# Reading a nanobody interface with TsaB, round by round

The target was TsaB from Candidatus Woesebacteria, the dimerization subunit of the tRNA threonylcarbamoyltransferase complex, and the binder was a nanobody. All structures and all verdicts on binding were computed rather than measured. Numbering is sequential along each chain, not by an antibody scheme.

Target sequence: MKLYIDTSNSQNIKIILDEEVFETQSHKNSSQFLLSFIDESLKKKKKKIRDIKSIEVNVGPGSFTGLRVGVSVANILGYELNIPVNGVDIKTKKYLNIKYE

Starting nanobody: QVQLVESGGGLVQAGDSLRLSCAASGRTDSSAFMGWFRQALGKEREFVAVIPMGFSKTYYTDSVKGRFTISRDNAKNTVYLQMNSLKPEDTAVYYCARAERYSGRLSDMYGTADYWGQGTQVTVSS

Computed backbone of the complex, before any changes:
Amino acid sequence: MKLYIDTSNSQNIKIILDEEVFETQSHKNSSQFLLSFIDESLKKKKKKIRDIKSIEVNVGPGSFTGLRVGVSVANILGYELNIPVNGVDIKTKKYLNIKYE
Amino acid sequence: QVQLVESGGGLVQAGDSLRLSCAASGRTDSSAFMGWFRQALGKEREFVAVIPMGFSKTYYTDSVKGRFTISRDNAKNTVYLQMNSLKPEDTAVYYCARAERYSGRLSDMYGTADYWGQGTQVTVSS
């Protein structure tokens, strides 16, 4: 399964699991909230975090605060699951940086 | 307020190629979806292709996979549909669409767009 993360809008969280979109508005844009939302969305598909085999994350342009949350979570998951993020093997290469605007 | 302007339609023969363009103006959200829909005479509007802005991910209806390619040029705020190996069944008015928000399967993204272009006619003769 591929996970897509887009937090480029500071009031909105969008994730895509294969071909299904999960989106919610959030006044609190935090890594804890994003991780909880990913977990809830996986449960709705009857999947587990270990079923994620790659991650793509929106690195910008967009809200600095929002992008930081999405990229941070993507890097953490890429490292813990030993999977590529935006085509980059996190354990053998530098972490992704956000594109500020 | 977003405005979408399509171009690139026309009359072609089966096997030909066309490239549709959709230029967006106004305020745009980088987390939106842009896509193409088509409506043949007497039929319901149907999904063709979608690209979530900010990702490399693209989705296509089965009948166009391998023949059509959706892409974007962020500098020009433009989305493209490259249509190769055109068939008479591809004859339709092609609409550009933009959705700011969506939840559900991308294949079910019918009629939920916030903004639509006026459409461009594509006619494929055999």
């Amino acid at each position: 399964m591929k996970l897509y993360i887009d937090t480029s809008n500071s009031q909105n969280i969008k994730i895509i699991l294969d071909e299904e979109v999960f989106e919610t508005q959030s006044h609190k844009n935090s890594s804890q909230f994003l991780l909880s939302f990913i977990d809830e969305s996986l449960k709705k598909k009857k999947k587990k975090i270990r079923d994620i085999k790659s991650i793509e994350v929106n690195v910008g342009p967009g809200s600095f605060t929002g992008l930081r949350v999405g990229v941070s979570v993507a890097n953490i998951l890429g490292y813990e699951l030993n999977i590529p993020v935006n085509g980059v093997d996190i354990k053998t290469k530098k972490y992704l940086n956000i594109k500020y605007e | 307020q977003v405005q979408l302007v399509e171009s690139g339609g026309g009359l072609v023969q089966a096997g030909d190629s066309l490239r549709l363009s959709c230029a967006a103006s106004g305020r745009t959200d980088s987390s939106a979806f842009m896509g193409w829909f088509r409506q043949a005479l007497g039929k319901e509007r149907e999904f063709v292709a979608v690209i979530p802005m900010g990702f490399s991910k693209t989705y296509y209806t089965d009948s166009v996979k391998g023949r059509f390619t959706i892409s974007r040029d962020n500098a020009k705020n433009t989305v493209y549909l490259q249509m190769n190996s055109l068939k008479p069944e591809d004859t339709a008015v092609y609409y550009c669409a933009r959705a700011e928000r969506y939840s559900g399967r991308l294949s079910d993204m019918y009629g939920t767009a916030d903004y639509w272009g006026q459409g461009t006619q594509v006619t494929v003769s055999s």

In the starting model, CDR3 ran alongside a target strand, hydrogen bonding to the backbone of its Glu19, Val21 and Glu23. CDR2 laid Phe55 across target Tyr4, Ile5, Asp6, Val57 and Asn58, while CDR1 hydrogen bonded to target Ser8, Asn9, Lys14 and Pro61. Every substitution below was made in the nanobody, on the current lead.

## Round 1: M53S/Y102F

Met53 in CDR2 had no steady contact. Tyr102 in CDR3 packed against target Val21 and bonded through its backbone to target Glu23. The variant was predicted to perform worse than the starting design and was dropped. It had no reliable pose, leaving the cause unclear.

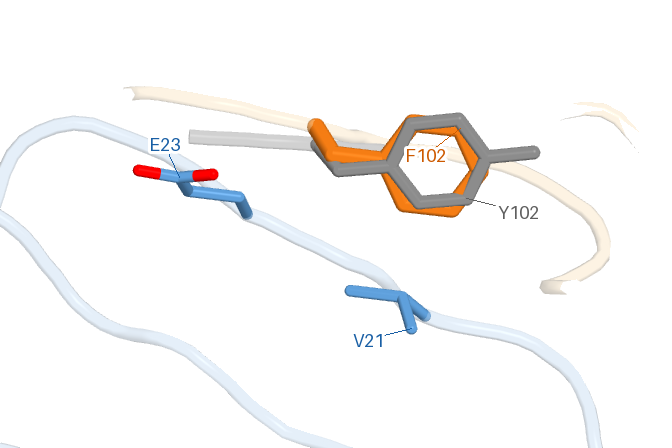
Y102F beside target Val21 and Glu23, with the old side chain gray, the new one orange and target residues blue. In every panel, a dashed line is a polar contact in that particular model; only those that persist from model to model count as bonds in the text.

## Round 2: G54A/K57L

In CDR2, Gly54 grazed target Asn58 and Lys57 rested on target Tyr4. With G54A/K57L, the complex was predicted to form more readily, and both were kept. Ala54 packed against target Asn58, while Leu57 reached target Ile16 as well as Tyr4. Nanobody Phe33 also met target Ile16, and nanobody Glu100 gained a backbone bond to target Lys14. Added nonpolar packing probably helped, though neither substitution was tested alone.

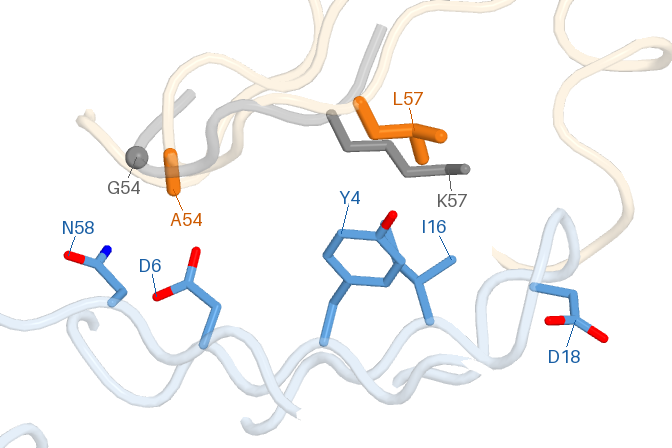
G54A/K57L near target Tyr4, Ile16 and Asn58.

## Round 3: L57Y/R101K

Leu57 lay against target Tyr4 and Ile16, and Arg101 in CDR3 against target Glu23 and Gln25. Judged against the current lead, L57Y/R101K conferred greatly diminished predicted binding. No dependable pose emerged. Tyrosine may have been too bulky, but the lysine could also have been responsible.

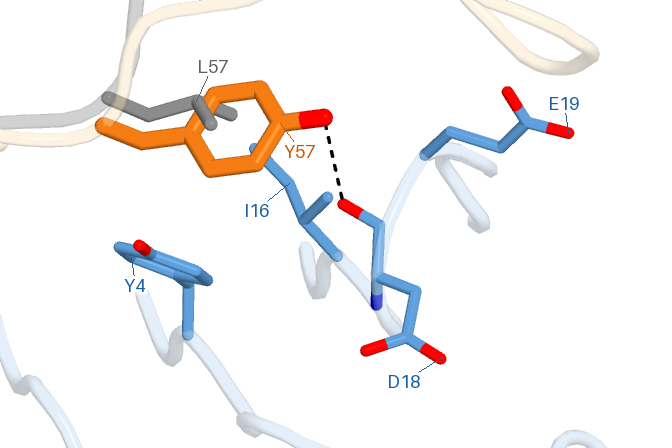
L57Y near target Tyr4 and Ile16.

## Round 4: Y102G

This substitution removed the ring that Tyr102 set against target Val21. Predicted binding improved, and Y102G was carried forward. Gly102 kept the backbone bond to target Glu23, although nanobody Arg101 left target Gln25. The ring was evidently dispensable, and glycine's flexibility may have eased the loop's fit along the strand.

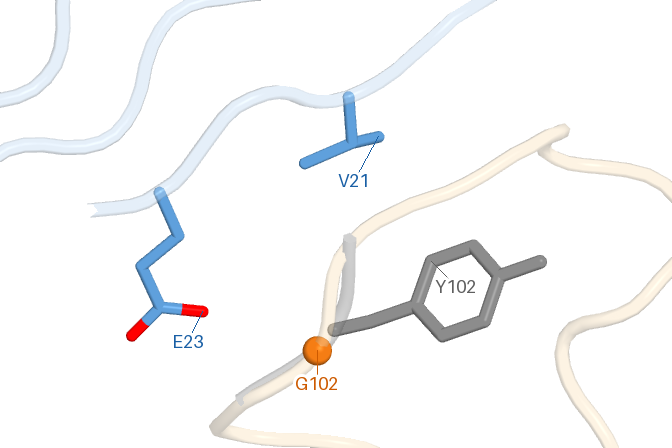
Y102G beside target Val21 and Glu23.

## Round 5: F55R/L106F

Phe55 covered a patch that included target Tyr4, Ile5, Ile16 and Val57. Leu106 in CDR3 touched target Glu19 and Val21 and paired its backbone with the former. The variant performed far worse than the current lead in the prediction, with no credible pose. Placing a charge on a largely nonpolar patch was a plausible cause, though L106F may have contributed.

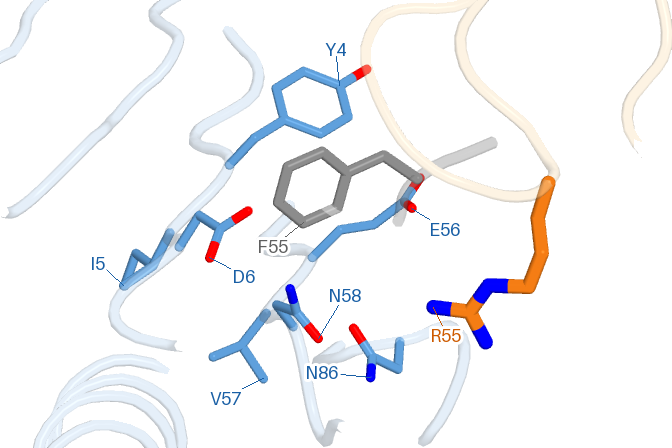
F55R laid onto the earlier design's pose, near target Tyr4, Ile5 and Val57.

## Round 6: F33W/R101K

Phe33 in CDR1 packed against target Lys14, Ile16 and Val21, while Arg101 formed a salt bridge with target Glu23. After these substitutions, the complex was expected to form much less readily. The nanobody could not be placed reliably. Tryptophan might have crowded the interface, but R101K had now appeared in two unfavorable pairs and remained a suspect.

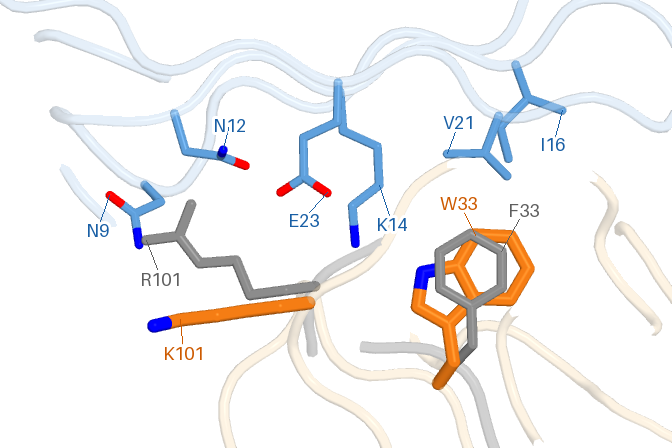
F33W/R101K near target Lys14, Ile16, Val21 and Glu23.

## Round 7: L57V

Leu57 spanned target Tyr4 and Ile16. Shortening it to valine conferred diminished predicted binding, so leucine stayed. Val57 touched only target Tyr4. Nanobody Phe55 lost target Ile5 and Ile16, and nanobody Ser56 lost its backbone bond to target Glu56. Despite a bond gained between nanobody Ser30 and target Ser8, leucine's reach seemed necessary to seat CDR2.

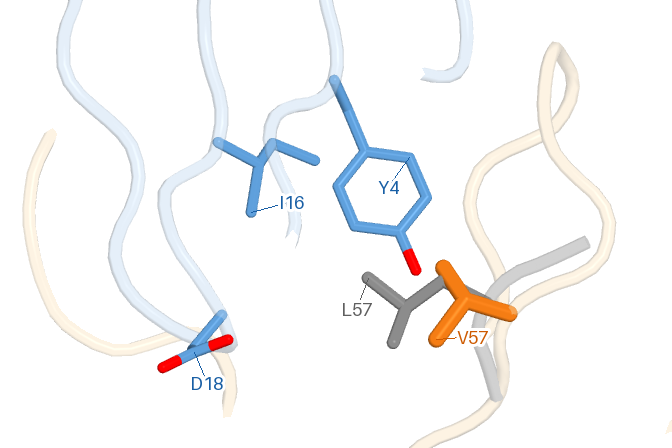
L57V near target Tyr4 and Ile16.

## Round 8: R101S

Serine replaced the arginine that paired its charge with target Glu23. Predicted binding remained comparable, and the current lead was retained. Ser101 only brushed target Lys14 and Glu23. The salt bridge apparently added little, as is common when water competes for both charges.

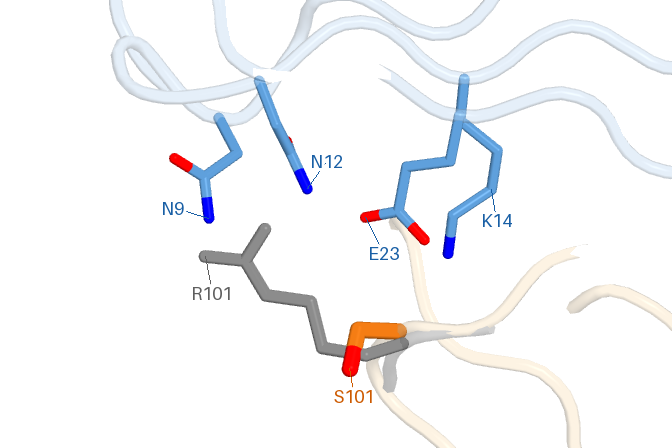
R101S near target Lys14 and Glu23.

## Round 9: S56T/M109F

Ser56 in CDR2 bonded to target Glu56 through both backbone and side chain. Met109 in CDR3 had no lasting contact. The variant was predicted to outperform the current lead and replaced it. Thr56 kept those bonds and added packing on target Glu56, presumably through its methyl group. Phe109 made no steady contact, but an indirect contribution could not be excluded.

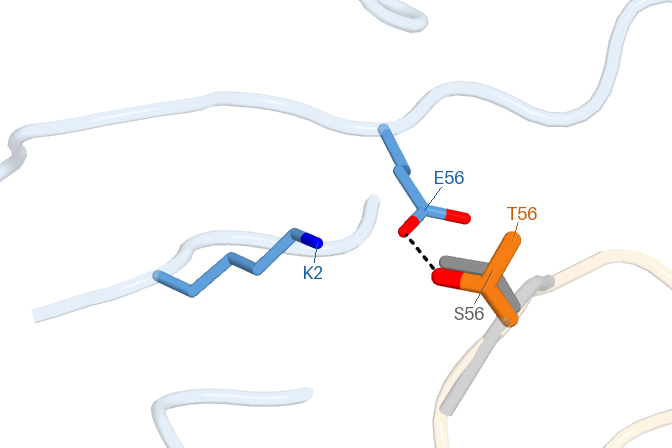
S56T beside target Lys2 and Glu56.

## Round 10: G102S/L106V

Gly102 bonded through its backbone to target Glu23, and Leu106 lay against target Glu19 and Val21. With G102S/L106V, the modelled complex formed far less readily. Ser102 lost that bond, while Val106 traded target Val21 for Ile16. Nanobody Glu100 lost its bond to target Lys14, and nanobody Arg101 its packing on target Asn12 and Glu23, suggesting that CDR3 had shifted.

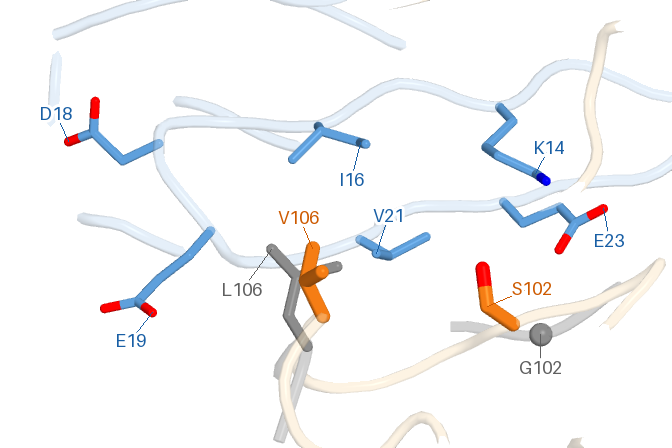
G102S/L106V near target Ile16, Glu19, Val21 and Glu23.

## Round 11: F55N

Phe55, spread over the patch around target Tyr4 and Val57, was this time changed alone. F55N conferred sharply diminished predicted binding, and no trustworthy pose remained. A small polar amide probably could not replace the ring's broad nonpolar surface, a reading that also fitted the arginine in round 5.

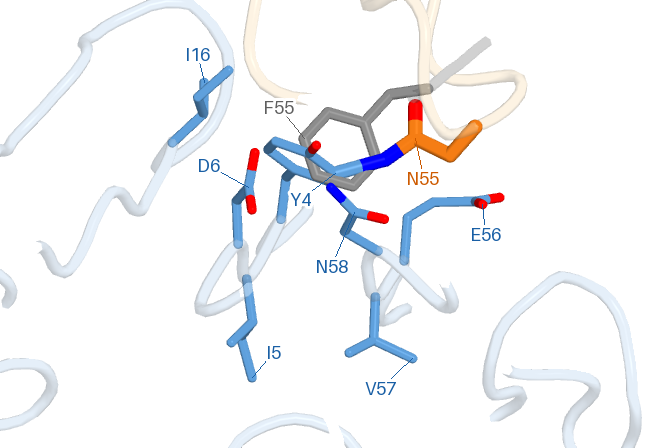
F55N among target Tyr4, Ile5, Ile16 and Val57.

## Round 12: G104A

Gly104 in CDR3 paired its backbone with that of target Val21. After G104A, predicted binding deteriorated greatly. The pairing survived, but nanobody Glu100 and Arg101 lost the same contacts as in round 10. Even a methyl group may have been too much here, either crowding the strand or restricting the loop's backbone angles.

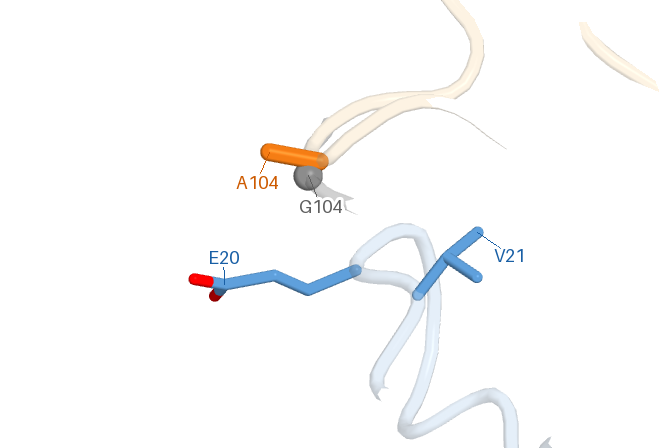
G104A beside target Glu20 and Val21.

## Round 13: F33P/Y59F/E100L

Phe33 packed on target Lys14, Ile16 and Val21, Tyr59 in CDR2 on target Glu19, and Glu100 in CDR3 bonded through its backbone to target Lys14. The variant was predicted to perform far worse than the current lead. Its pose was uncertain. Proline removes a ring's reach and constrains the backbone, but no single substitution could be blamed.

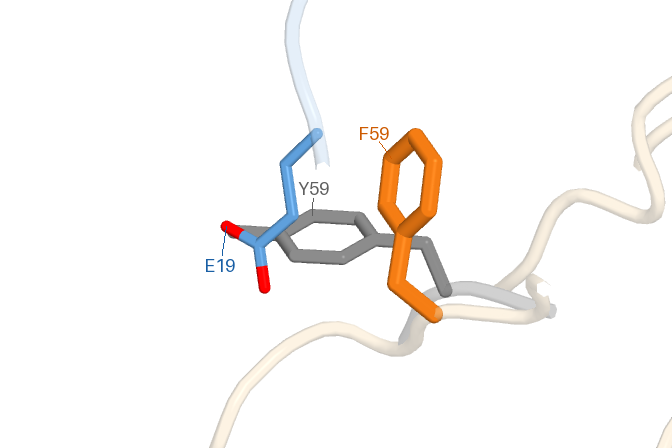
Y59F laid onto the earlier design's pose, beside target Glu19.

## Round 14: S31T/R101T

Ser31 in CDR1 made a backbone bond to target Lys14. Arg101 packed on target Asn12 and formed its salt bridge with target Glu23. The substituted nanobody was expected to form its complex much less readily. Thr31 kept the bond and met target Asp6, while Thr101 merely skimmed target Glu23. Since serine had been tolerated at position 101, the lost charge was an unlikely explanation, and threonine's branching at either site may have mattered more.

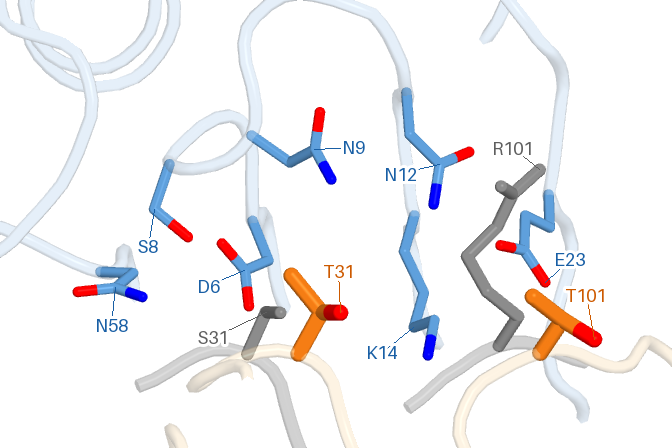
S31T/R101T near target Asp6, Asn12, Lys14 and Glu23.

## Round 15: P52A/S107R/T112Y

Pro52 in CDR2 only grazed target Ile16, while Ser107 and Thr112 in CDR3 had no steady contacts. Together the substitutions conferred improved predicted binding, and all were kept. Ala52 and Arg107 made no lasting contact, and Tyr112 just brushed target Val21. Nanobody Arg105 gained packing on target Glu20 as nanobody Leu106 left target Val21. These small shifts did not explain the gain.

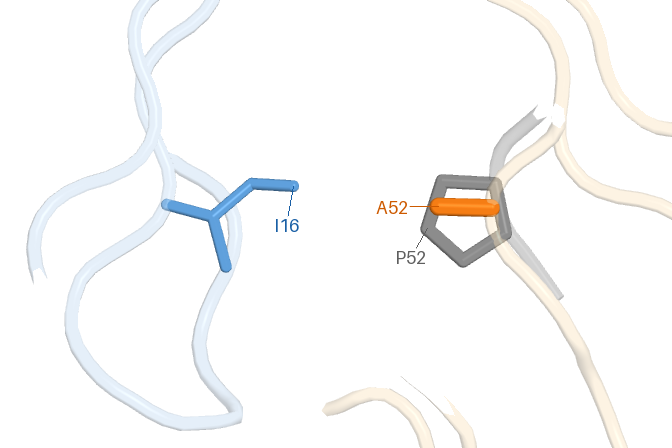
P52A near target Ile16.

## Round 16: Y59F/L106Y

Tyr59 and Leu106 both packed on target Glu19, with Leu106 also bonding to its backbone. Predicted binding after Y59F/L106Y deteriorated severely. Tyr106 preserved its contacts, but Phe59 lost touch. Nanobody Arg107 gained a salt bridge to target Glu19, while nanobody Arg101 and Arg105 left target Asn12 and Glu20, respectively. Either the missing hydroxyl or the added bulk may have unsettled the fit.

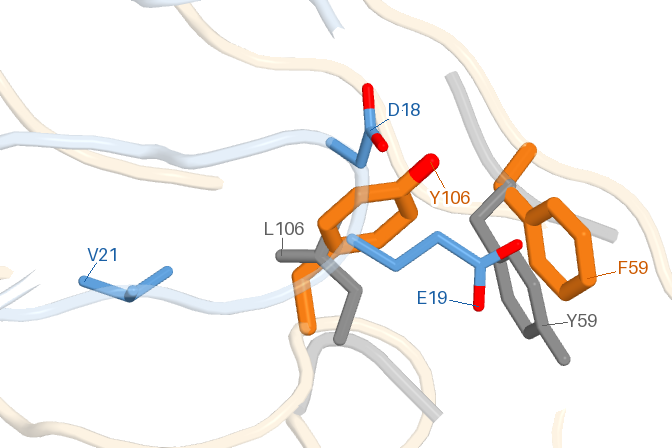
Y59F/L106Y near target Glu19 and Val21.

## Round 17: E100D

Glu100 held target Lys14 through its backbone. The E100D variant was predicted to perform on par with the current lead and was not adopted. Asp100 kept the bond, which plausibly depended little on side-chain length.

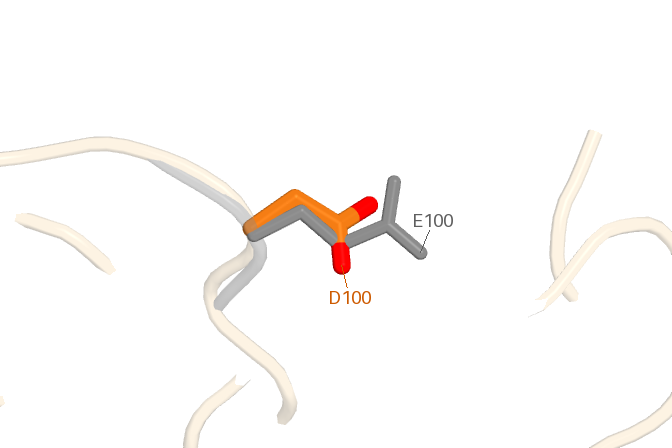
E100D, with no target residue close enough to be drawn.

## The final design

The best design came from round 15 and carried P52A/G54A/S56T/K57L/Y102G/S107R/M109F/T112Y. It was predicted to bind far better than the starting nanobody, with a confidently modelled interface.

Final nanobody: QVQLVESGGGLVQAGDSLRLSCAASGRTDSSAFMGWFRQALGKEREFVAVIAMAFTLTYYTDSVKGRFTISRDNAKNTVYLQMNSLKPEDTAVYYCARAERGSGRLRDFYGYADYWGQGTQVTVSS

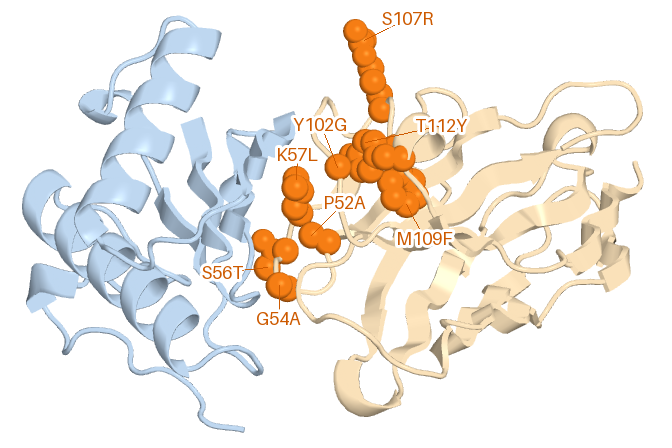
The whole final complex, with the target pale blue, the nanobody pale orange and side chains that differ from the start as orange spheres.

## What this target wants

In CDR2, the predictions favored nonpolar coverage of the patch around target Tyr4 and Ile16, with an aromatic ring at nanobody position 55 and leucine's reach at 57. Alanine at 54 and threonine at 56, each introduced as part of a pair, added packing on target Asn58 and Glu56. In CDR1, Phe33 covered target Ile16 and Val21, and polar residues at nanobody positions 29 to 31 supplied hydrogen bonds.

In CDR3, the predictions favored backbone bonding along target Glu19 to Glu23, with glycine at nanobody positions 102 and 104. Arginine's charge at 101 and glutamate's length at 100 appeared to matter little.

The clearest things to avoid in the nanobody were a small polar residue at 55, a shorter side chain at 57 and even a methyl group at 104. Every variant replacing Phe33, Tyr59 or Leu106 also fared far worse computationally, though always alongside other substitutions, so keeping those residues was the cautious choice.